Designing a minibinder against a Bacteroidota cAMP-binding domain

A mostly helical surface that mixes hydrocarbon side chains with polar and charged ones poses a familiar problem: a binder has to cover it closely while paying for the water it displaces. Here that surface belongs to a Bacteroidota cAMP-binding domain, of the kind found in CRP and the regulatory subunits of cAMP-dependent protein kinases, and the binder has 91 residues. Every structure and outcome below comes from computation, with nothing measured at the bench.

Target sequence: MNHQQTLNRALKGIGDFSQQQSALIGEHCAFLKVNKQETLLAAGQVCNAFLFLLTGACYQFRKTDADPNIIDLHLAGDCVVNQLSFISQQPSNETIAAYENSELLVLTIQSLHRLIALSPAFLQLAKLLQVSTLRAEFYDNAMTPAEKYHRVLDDKPQLIQIFPLKYIASYLKITPETLSRVRAAI

Starting binder: MDEKKRRARALLRGDDDDDDDDDDDDLSQALLIFKLDLSAPDTEDGEAVRDAAREAIAKFFGVDPDDEEADEIFEALYEAKDDIFDLFRRR

Co-folded model of the target and the binder:
């Protein structure tokens, strides 16, 4: 597996990095293998790293008495972080865990600061702190359940294949019953 | 100057009525860079981050990073930082 090539794809939408700069980012990352259901960030812990998902799948959630409340669902190529905890360096309210056996590159906040100290070109990594457009849109309830589901099919169809119906419904901010009806009508 | 200060505070609160957060918008980039500044510790690397962020943000507002004008903009940004954290908490 070429970790650098996967990292380069993850960086493509983030900023304009030379091959040399992308290699330097990779040199500042640590490789991490995690098993299915392993915790990467527990609620109550400070988020101190960007996690570049190379293989597998991750999810970010808030525990409840019943099914988890899904904040985000991640596939290979995504950068995973709790933005508020990372920025504030205060404990996270959410948990990040591997949904499948996963491989990641870990860029700590200290390594990020070190990169910026080497060159201000690495300020472009600030874009990793942006909450995804899909996540923001689903919270606003401006979209119908059908529109939300079609958006996932268009943008990240593999989410439907990997994650269970209940997690997809929670991610879309609709009930599992509503999602079943939307899927049956398509 | 008061207008630039007010504009900086409005940016941090997300009071812009534009439904698009335009990708590659210089204003959106400045906010993301300020978030990095907030993460920087009192270390040599953290000082370098703050210096680089100050230069980039001052350039966005069209001011010299060494001038009093820049100090006023950064004062406004730091005064509004709790609003940033409240916005994330709200979502």
């Amino acid at each position: 597996m070429n970790h650098q090539q996967t990292l380069n794809r993850a960086l493509k939408g983030i900023g304009d990095f030379s091959q040399q700069q992308s290699a330097l980012i990779g040199e500042h990352c640590a490789f991490l293998k995690v098993n299915k259901q392993e915790t990467l960030l527990a609620a109550g812990q400070v988020c101190n790293a960007f996690l570049f998902l190379l293989t597998g799948a991750c999810y970010q959630f808030r525990k409840t008495d019943a099914d988890p409340n899904i904040i985000d669902l991640h596939l290979a190529g995504d950068c995973v972080v709790n933005q508020l905890s990372f920025i504030s360096q205060q404990p996270s309210n959410e948990t990040i865990a591997a949904y499948e056996n996963s491989e990641l590159l870990v860029l700590t906040i200290q390594s990020l600061h070190r990169l910026i100290a080497l060159s201000p070109a690495f300020l472009q990594l600030a874009k990793l702190l942006q909450v995804s457009t899909l996540r923001a849109e689903f919270y606003d309830n401006a979209m119908t359940p059908a529109e939300k589901y079609h958006r996932v099919l268009d943008d990240k169809p593999q989410l439907i294949q990997i994650f269970p119906l209940k997690y997809i419904a929670s991610y879309l901010k609709i009930t599992p019953e509503t999602l079943s009806r939307v899927r049956a009508a398509i | 100057m008061d207008e630039k200060k007010r504009r900086a505070r409005a940016l941090l609160r997300g009071d812009d009525d534009d439904d698009d957060d335009d990708d590659d918008d210089d204003l959106s980039q400045a906010l993301l860079i300020f978030k990095l500044d907030l993460s920087a510790p009192d270390t040599e690397d953290g000082e370098a981050v703050r210096d680089a962020a100050r230069e980039a943000i001052a350039k966005f507002f069209g001011v010299d990073p060494d001038d009093e004008e820049a100090d006023e903009i950064f004062e406004a940004l730091y005064e509004a930082k709790d609003d940033i954290f409240d916005l994330f908490r709200r979502r």

In the starting model, binder helix 2 lies against target Ile87, His113 and the stretch from Leu123 to Gln130. Helix 3 meets target His113 and its neighbours, and helix 4 covers the area around target Leu84. Substitutions always name binder residues, and each mutant is built on and compared with the best design so far, called the reference.

1. Phe85Lys replaces a helix 4 ring that rests on target Leu84, Ile87 and Ser88. Predicted binding after this substitution is far weaker. The mutant cannot be placed reliably on the target, probably because a charged amine is a poor partner for this largely nonpolar patch.

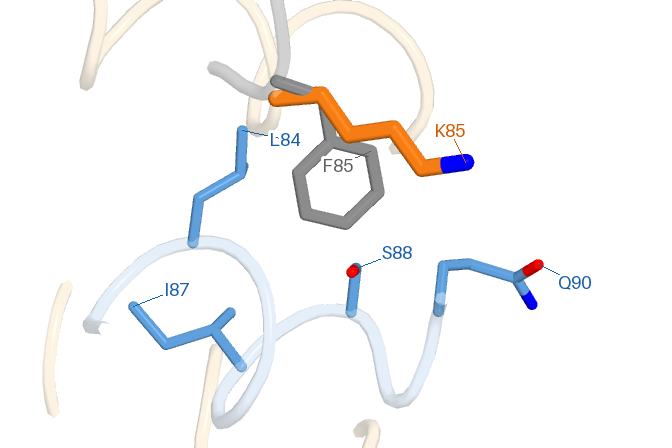
Phe85Lys, with the old side chain in gray, the new one in orange, and target Leu84, Ile87, Ser88 and Gln90 in blue. Only one of the repeated predictions is pictured each time, with dashes for its possible hydrogen bonds; some don't hold up in repeat predictions, and the text doesn't count them.

2. Leu38Glu changes a helix 2 leucine that leans on target Ile87. With it, computed binding comes out far weaker than for the reference. No dependable binding arrangement emerges. A carboxylate beside isoleucine would likely lose hydration without gaining a polar partner.

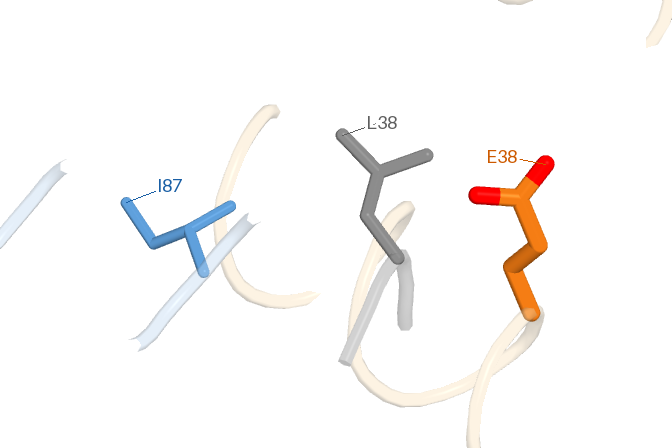
Leu38Glu, overlaid on the earlier pose, beside target Ile87.

3. Leu32Phe enlarges a helix 2 residue in contact with target Ala126, Lys127, Leu129 and Gln130. When it is introduced into the reference, modelled binding declines. The ring keeps all those partners except Leu129. Its bulk may fit poorly here, and the lost contact need not be the cause.

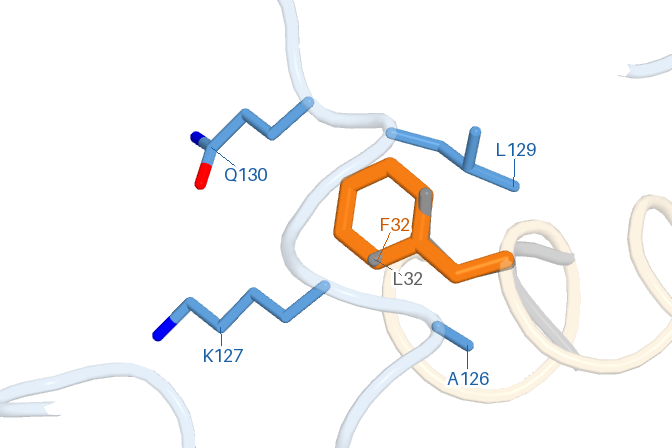
Leu32Phe with target Ala126, Lys127, Leu129 and Gln130.

4. Ser39Thr adds a methyl group to a helix 2 serine that touches target Ile87 and hydrogen-bonds to target His113. Should it be made, recognition is predicted to improve greatly. Threonine keeps both interactions and also reaches target Phe86 and Ile109, although binder Phe88 loses contact with target Ile87. The methyl probably fills nonpolar space while leaving the hydrogen bond intact. This mutant becomes the reference.

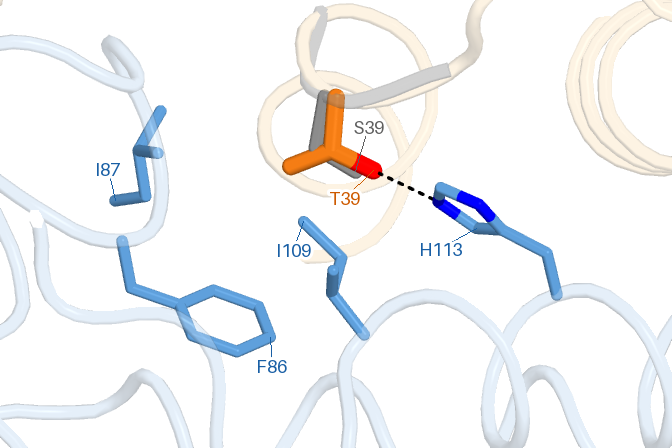
Ser39Thr among target Phe86, Ile87, Ile109 and His113.

5. Thr39Asp + Ala40Ile alters that threonine and the next loop residue, which only grazes target His113. The pair is worth a look because it severely impairs predicted binding. There is no trustworthy pose to inspect. Burying aspartate among hydrophobic side chains is a plausible cause, but the larger residue at position 40 could contribute.

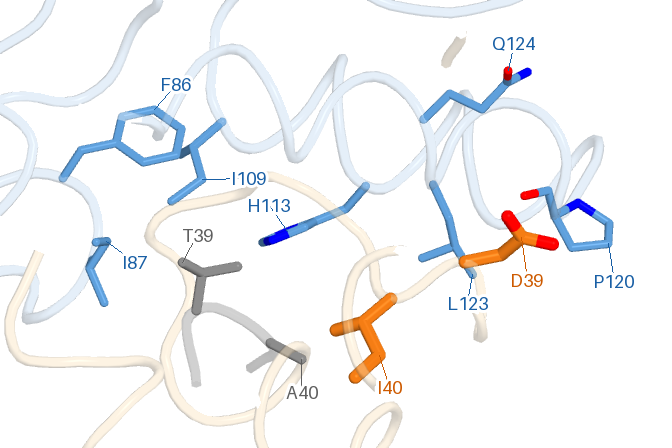
Thr39Asp + Ala40Ile, overlaid on the earlier pose, with target residues including Phe86, Ile87, Ile109 and His113.

6. Asp26Glu + Gln29Thr changes a loop residue and a helix 2 residue, neither in lasting contact with the target. Expected binding afterwards is about the same. The new side chains do not engage the target either, which probably explains the indifference, and the reference stays.

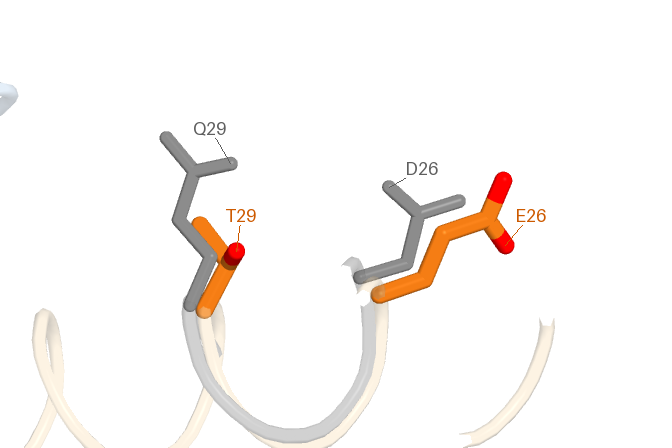
Asp26Glu + Gln29Thr, with no target residue near enough to draw.

7. Arg89Met + Arg90Thr removes positive charges at the end of helix 4 and just beyond, where the arginines brush target Leu84 and Tyr139, respectively. Computed binding comes out about equal to the reference. Met89 settles against target Leu84, while Thr90 remains marginal. Binder Ile33 and Phe88 also pick up target Leu123 and Ile87, respectively. The added packing brings no evident gain, and the pair is not kept.

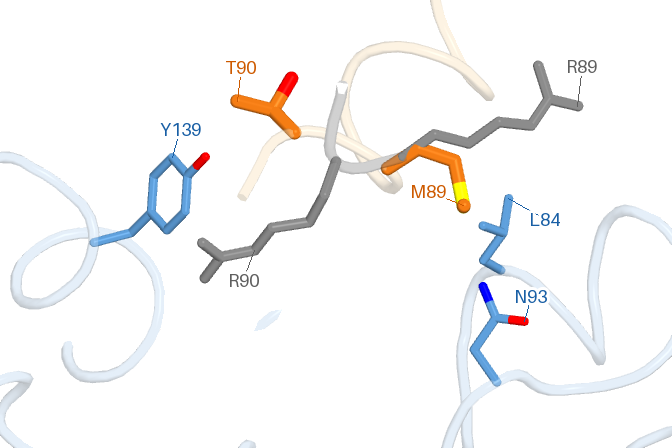
Arg89Met + Arg90Thr near target Leu84, Asn93 and Tyr139, with the old binder overlaid on the new pose.

8. Leu32Lys + Leu36Phe replaces two helix 2 leucines that share target Ala126 and Leu129, with Leu36 also touching target Leu123. When both enter the reference, predicted binding declines. The binder shifts, and Lys32 retains only target Gln130. Phe36 keeps its predecessor's partners and adds target Phe50, Leu112, Ile116 and Leu125. The charge, the bulky ring or both could be responsible, so a longer contact list is no guarantee of a better fit.

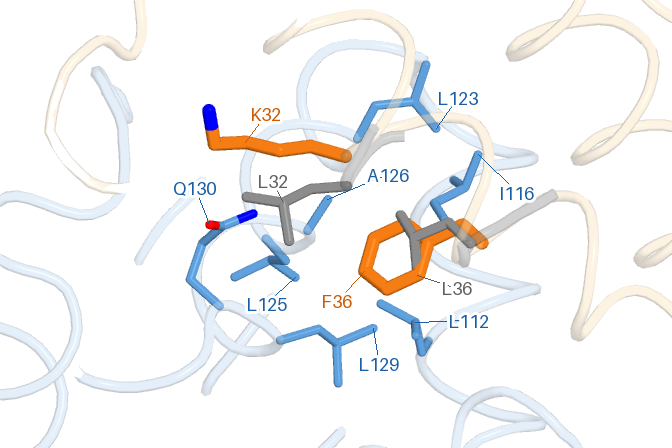
Leu32Lys + Leu36Phe with target Leu112, Ile116, Leu123, Leu125, Ala126, Leu129 and Gln130.

9. Gln29Thr alone changes the helix 2 glutamine that has no steady partner. Should it be made, recognition is expected to continue essentially unaltered. Thr29 also stays clear of the target, and although binder Phe88 regains target Ile87, the reference is unchanged.

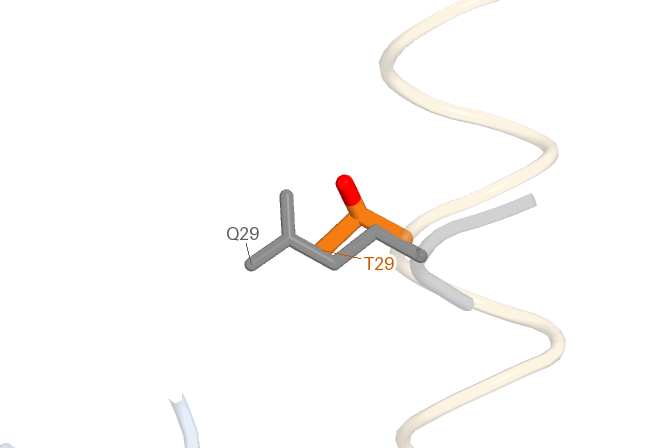
Gln29Thr, with no target residue within drawing range.

10. Ala40Gly + Phe85Pro changes the loop alanine near target His113 and the ring covering target Leu84, Ile87 and Ser88. The combination deserves attention because it sharply impairs modelled binding. No reliable complex is found. Proline probably both removes packing surface and disturbs helix 4, while glycine may loosen the loop, but their effects are not separated.

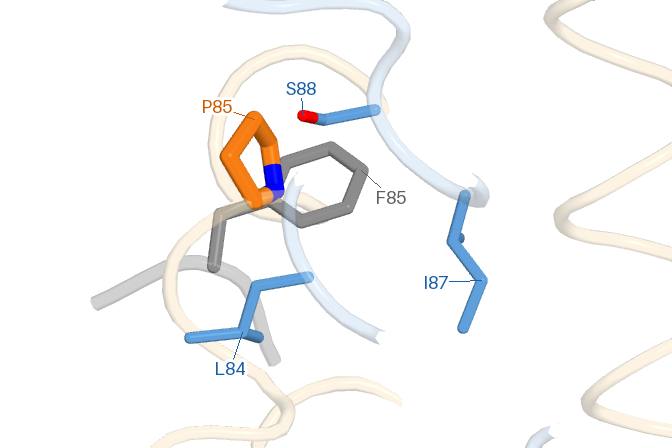
Phe85Pro with target Leu84, Ile87 and Ser88.

11. Asp26Glu + Lys35Met lengthens the unengaged loop acid and replaces a helix 2 lysine lying against target Ile87. Predicted binding after these substitutions is stronger. Met35 keeps that contact, and Glu26 just brushes target Gln130. Elsewhere, binder Ile33, Ala52 and Phe88 gain target Leu123, Pro120 and Gln83, respectively, while binder Leu36 and Leu38 ease away from target Leu123 and Ile87. An uncharged chain beside isoleucine seems the likelier benefit, since Asp26Glu was part of the neutral mutant 6, but Lys35Met is not tested alone. Both pass into the new reference.

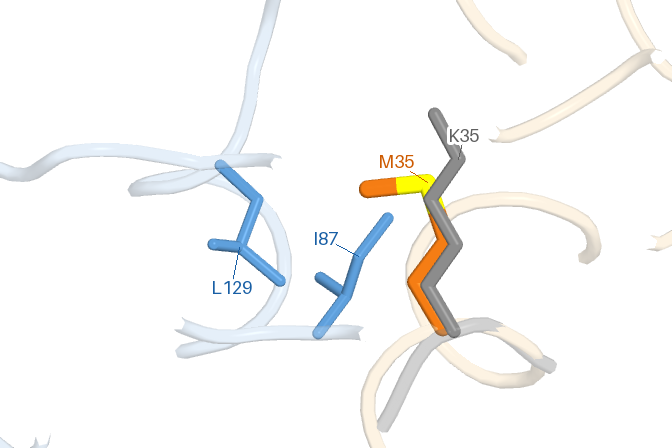
Lys35Met with target Ile87 and Leu129.

12. Leu32His puts a polar ring where leucine meets target Ala126, Lys127, Leu129 and Gln130. With it, computed binding comes out about level with the reference, which keeps leucine. Histidine loses target Leu129 just as phenylalanine did, so that contact cannot explain their different outcomes. The smaller ring may suit this partly polar spot, though the reference has also changed in between.

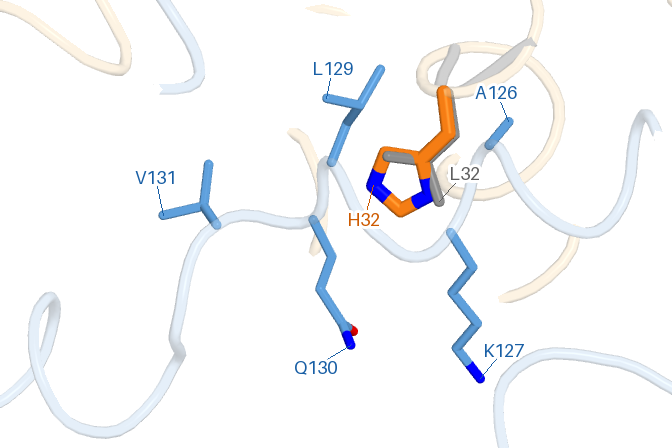
Leu32His with target Ala126, Lys127, Leu129, Gln130 and Val131.

13. Gln29Thr returns in a reference where the glutamine skims target Leu123, Gln124, Ala126 and Lys127. When it is introduced, modelled binding holds steady. The shorter threonine gives up those glancing contacts, suggesting that they contribute little, and it is not adopted.

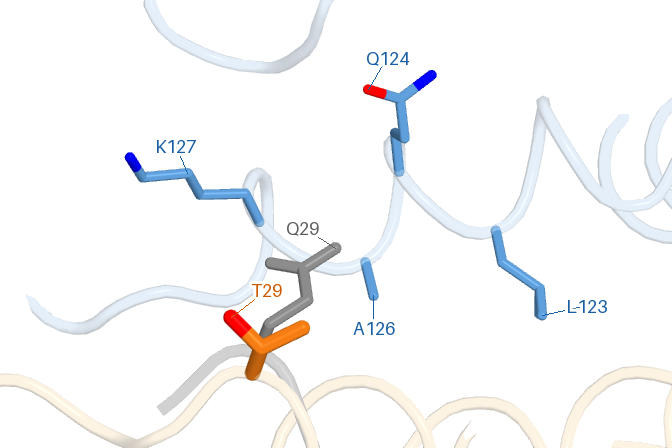
Gln29Thr with target Leu123, Gln124, Ala126 and Lys127.

14. Leu38Ala trims a leucine that now only lightly touches target Ile87. Should it be made, recognition is predicted to deteriorate. Alanine has no lasting target contact, binder Leu36 loses target Leu129, and binder Thr39 loses target Ile87 and Ile109. Leu38 may therefore help seat helix 2, mattering more than its own contact suggests.

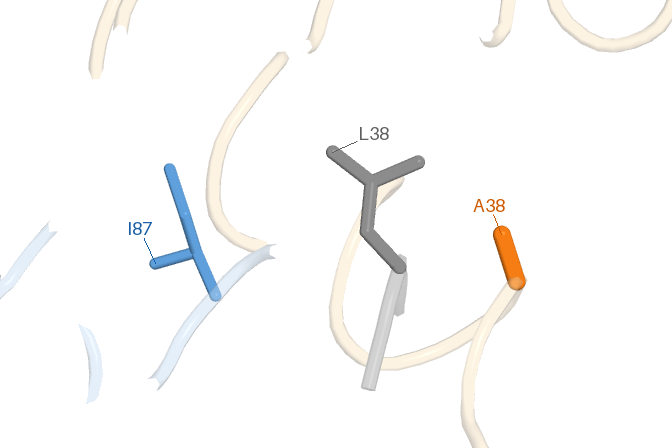
Leu38Ala beside target Ile87.

15. Ala40His + Val49Leu enlarges both the loop alanine bordering target His113 and a helix 3 valine nestled against target His113 and Ile116. This mutant is instructive because it greatly weakens expected binding. Its position on the target is too uncertain to interpret. Crowding around target His113 is a reasonable guess, with either substitution a possible source.

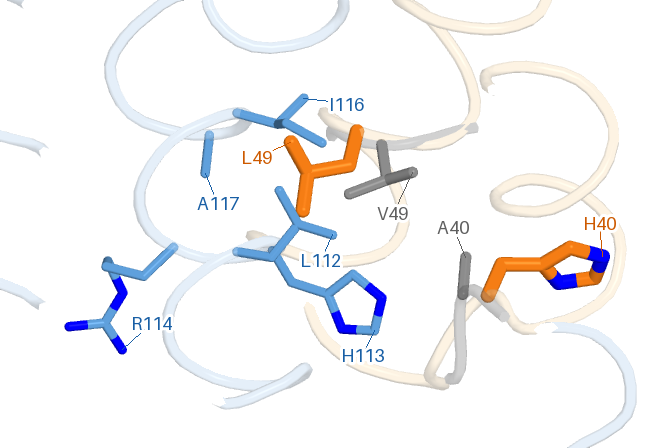
Ala40His + Val49Leu, overlaid on the earlier pose, with target Leu112, His113, Arg114, Ile116 and Ala117.

16. Val63Ile adds a carbon to a loop residue with no persistent target contact. Computed binding after the change is about the same. Ile63 likewise stays off the interface, and a new contact between binder Leu27 and target Val131 brings no clear benefit. Valine stays.

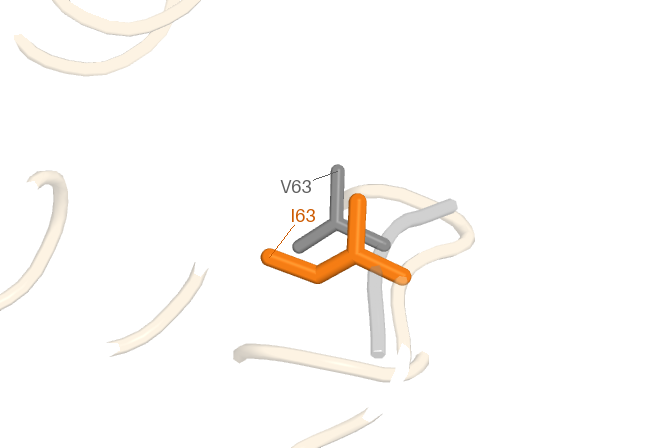
Val63Ile, with no target residue close enough to show.

17. Gln29Thr + Phe85Leu changes the peripheral glutamine along with the ring on target Leu84, Ile87 and Ser88. With both, predicted binding comes out about equal to the reference, and neither is kept. Thr29 is disengaged, Leu85 preserves the ring's contacts, and binder Leu36 regains target Leu123. Taken with the lysine and proline mutants, this suggests that position 85 needs a helix-compatible hydrophobe, aromatic or otherwise.

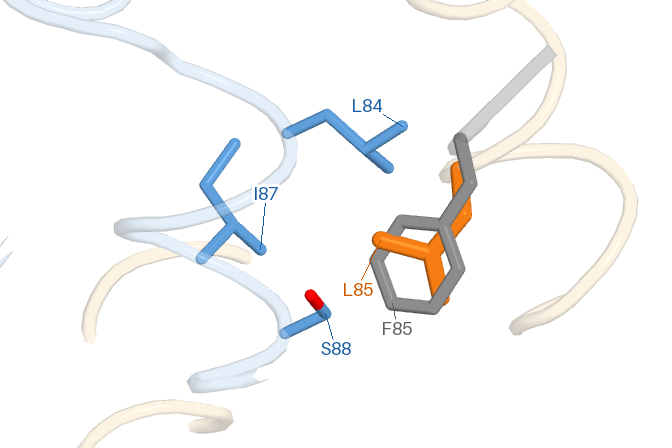
Phe85Leu with target Leu84, Ile87 and Ser88.

18. Leu32His + Leu36Ile replaces the helix 2 leucines that both rest on target Ala126 and Leu129. When the pair is introduced, modelled binding holds steady, and the reference stands. His32 touches target Ala126, Lys127 and Gln130, while Ile36 maintains target Ala126 and Leu129, probably because it conserves leucine's size and nonpolar character.

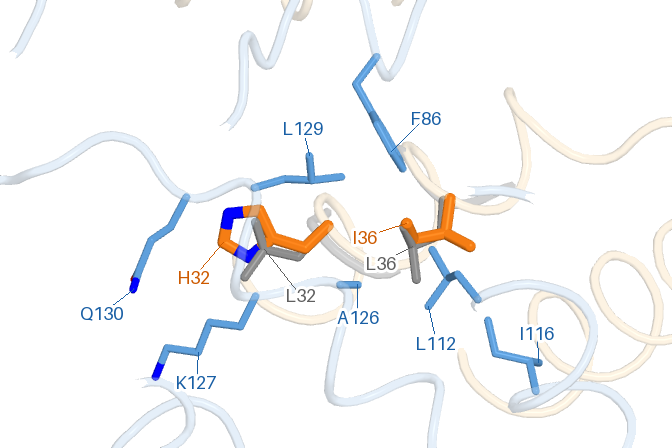
Leu32His + Leu36Ile with target Phe86, Leu112, Ile116, Ala126, Lys127, Leu129 and Gln130.

The best design overall is mutant 11, which carries Asp26Glu + Lys35Met + Ser39Thr relative to the start. It is predicted to bind far better than the starting binder, and its interface is modelled with confidence.

Final binder: MDEKKRRARALLRGDDDDDDDDDDDELSQALLIFMLDLTAPDTEDGEAVRDAAREAIAKFFGVDPDDEEADEIFEALYEAKDDIFDLFRRR

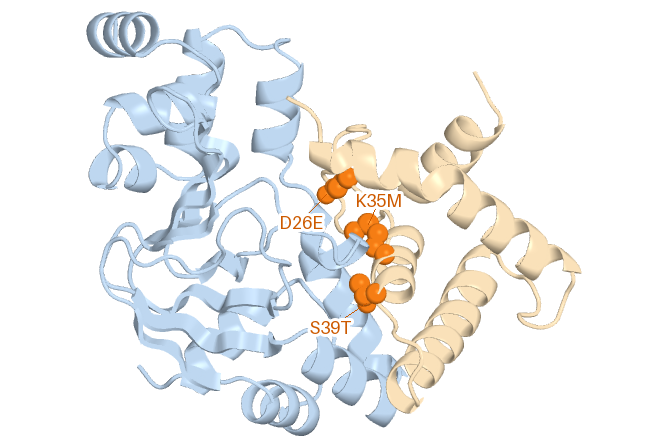
The whole final complex, with the target in pale blue, the binder in pale orange and the side chains that differ from the start as orange spheres.

The predictions favor nonpolar cover around target Leu84 and Ile87. On the binder, that means phenylalanine or leucine at 85, a supporting leucine at 38 and probably methionine at 35, with the unvaried Phe88 alongside. The clearest preference is threonine at binder position 39, which combines a hydrogen bond to target His113 with packing against target Phe86, Ile87 and Ile109.

Near target Ala126, the models favor moderate size: leucine at binder positions 32 and 36, with histidine at 32 and isoleucine at 36 tolerated in the final background. Binder Val49 sits against target His113 and Ile116, and binder Asp45 forms a salt bridge with target Arg114, although that bridge's value is untested. The substitutions tried at binder positions 29, 63, 89 and 90 make little predicted difference.

The predictions argue against lysine at binder position 85, glutamate or alanine at 38, and phenylalanine at 32. They also disfavor Thr39Asp + Ala40Ile, Leu32Lys + Leu36Phe, Ala40Gly + Phe85Pro and Ala40His + Val49Leu, each judged only as a pair. The likely hazards are charge against the hydrophobic patch, excess bulk in snug positions and proline within a contact helix.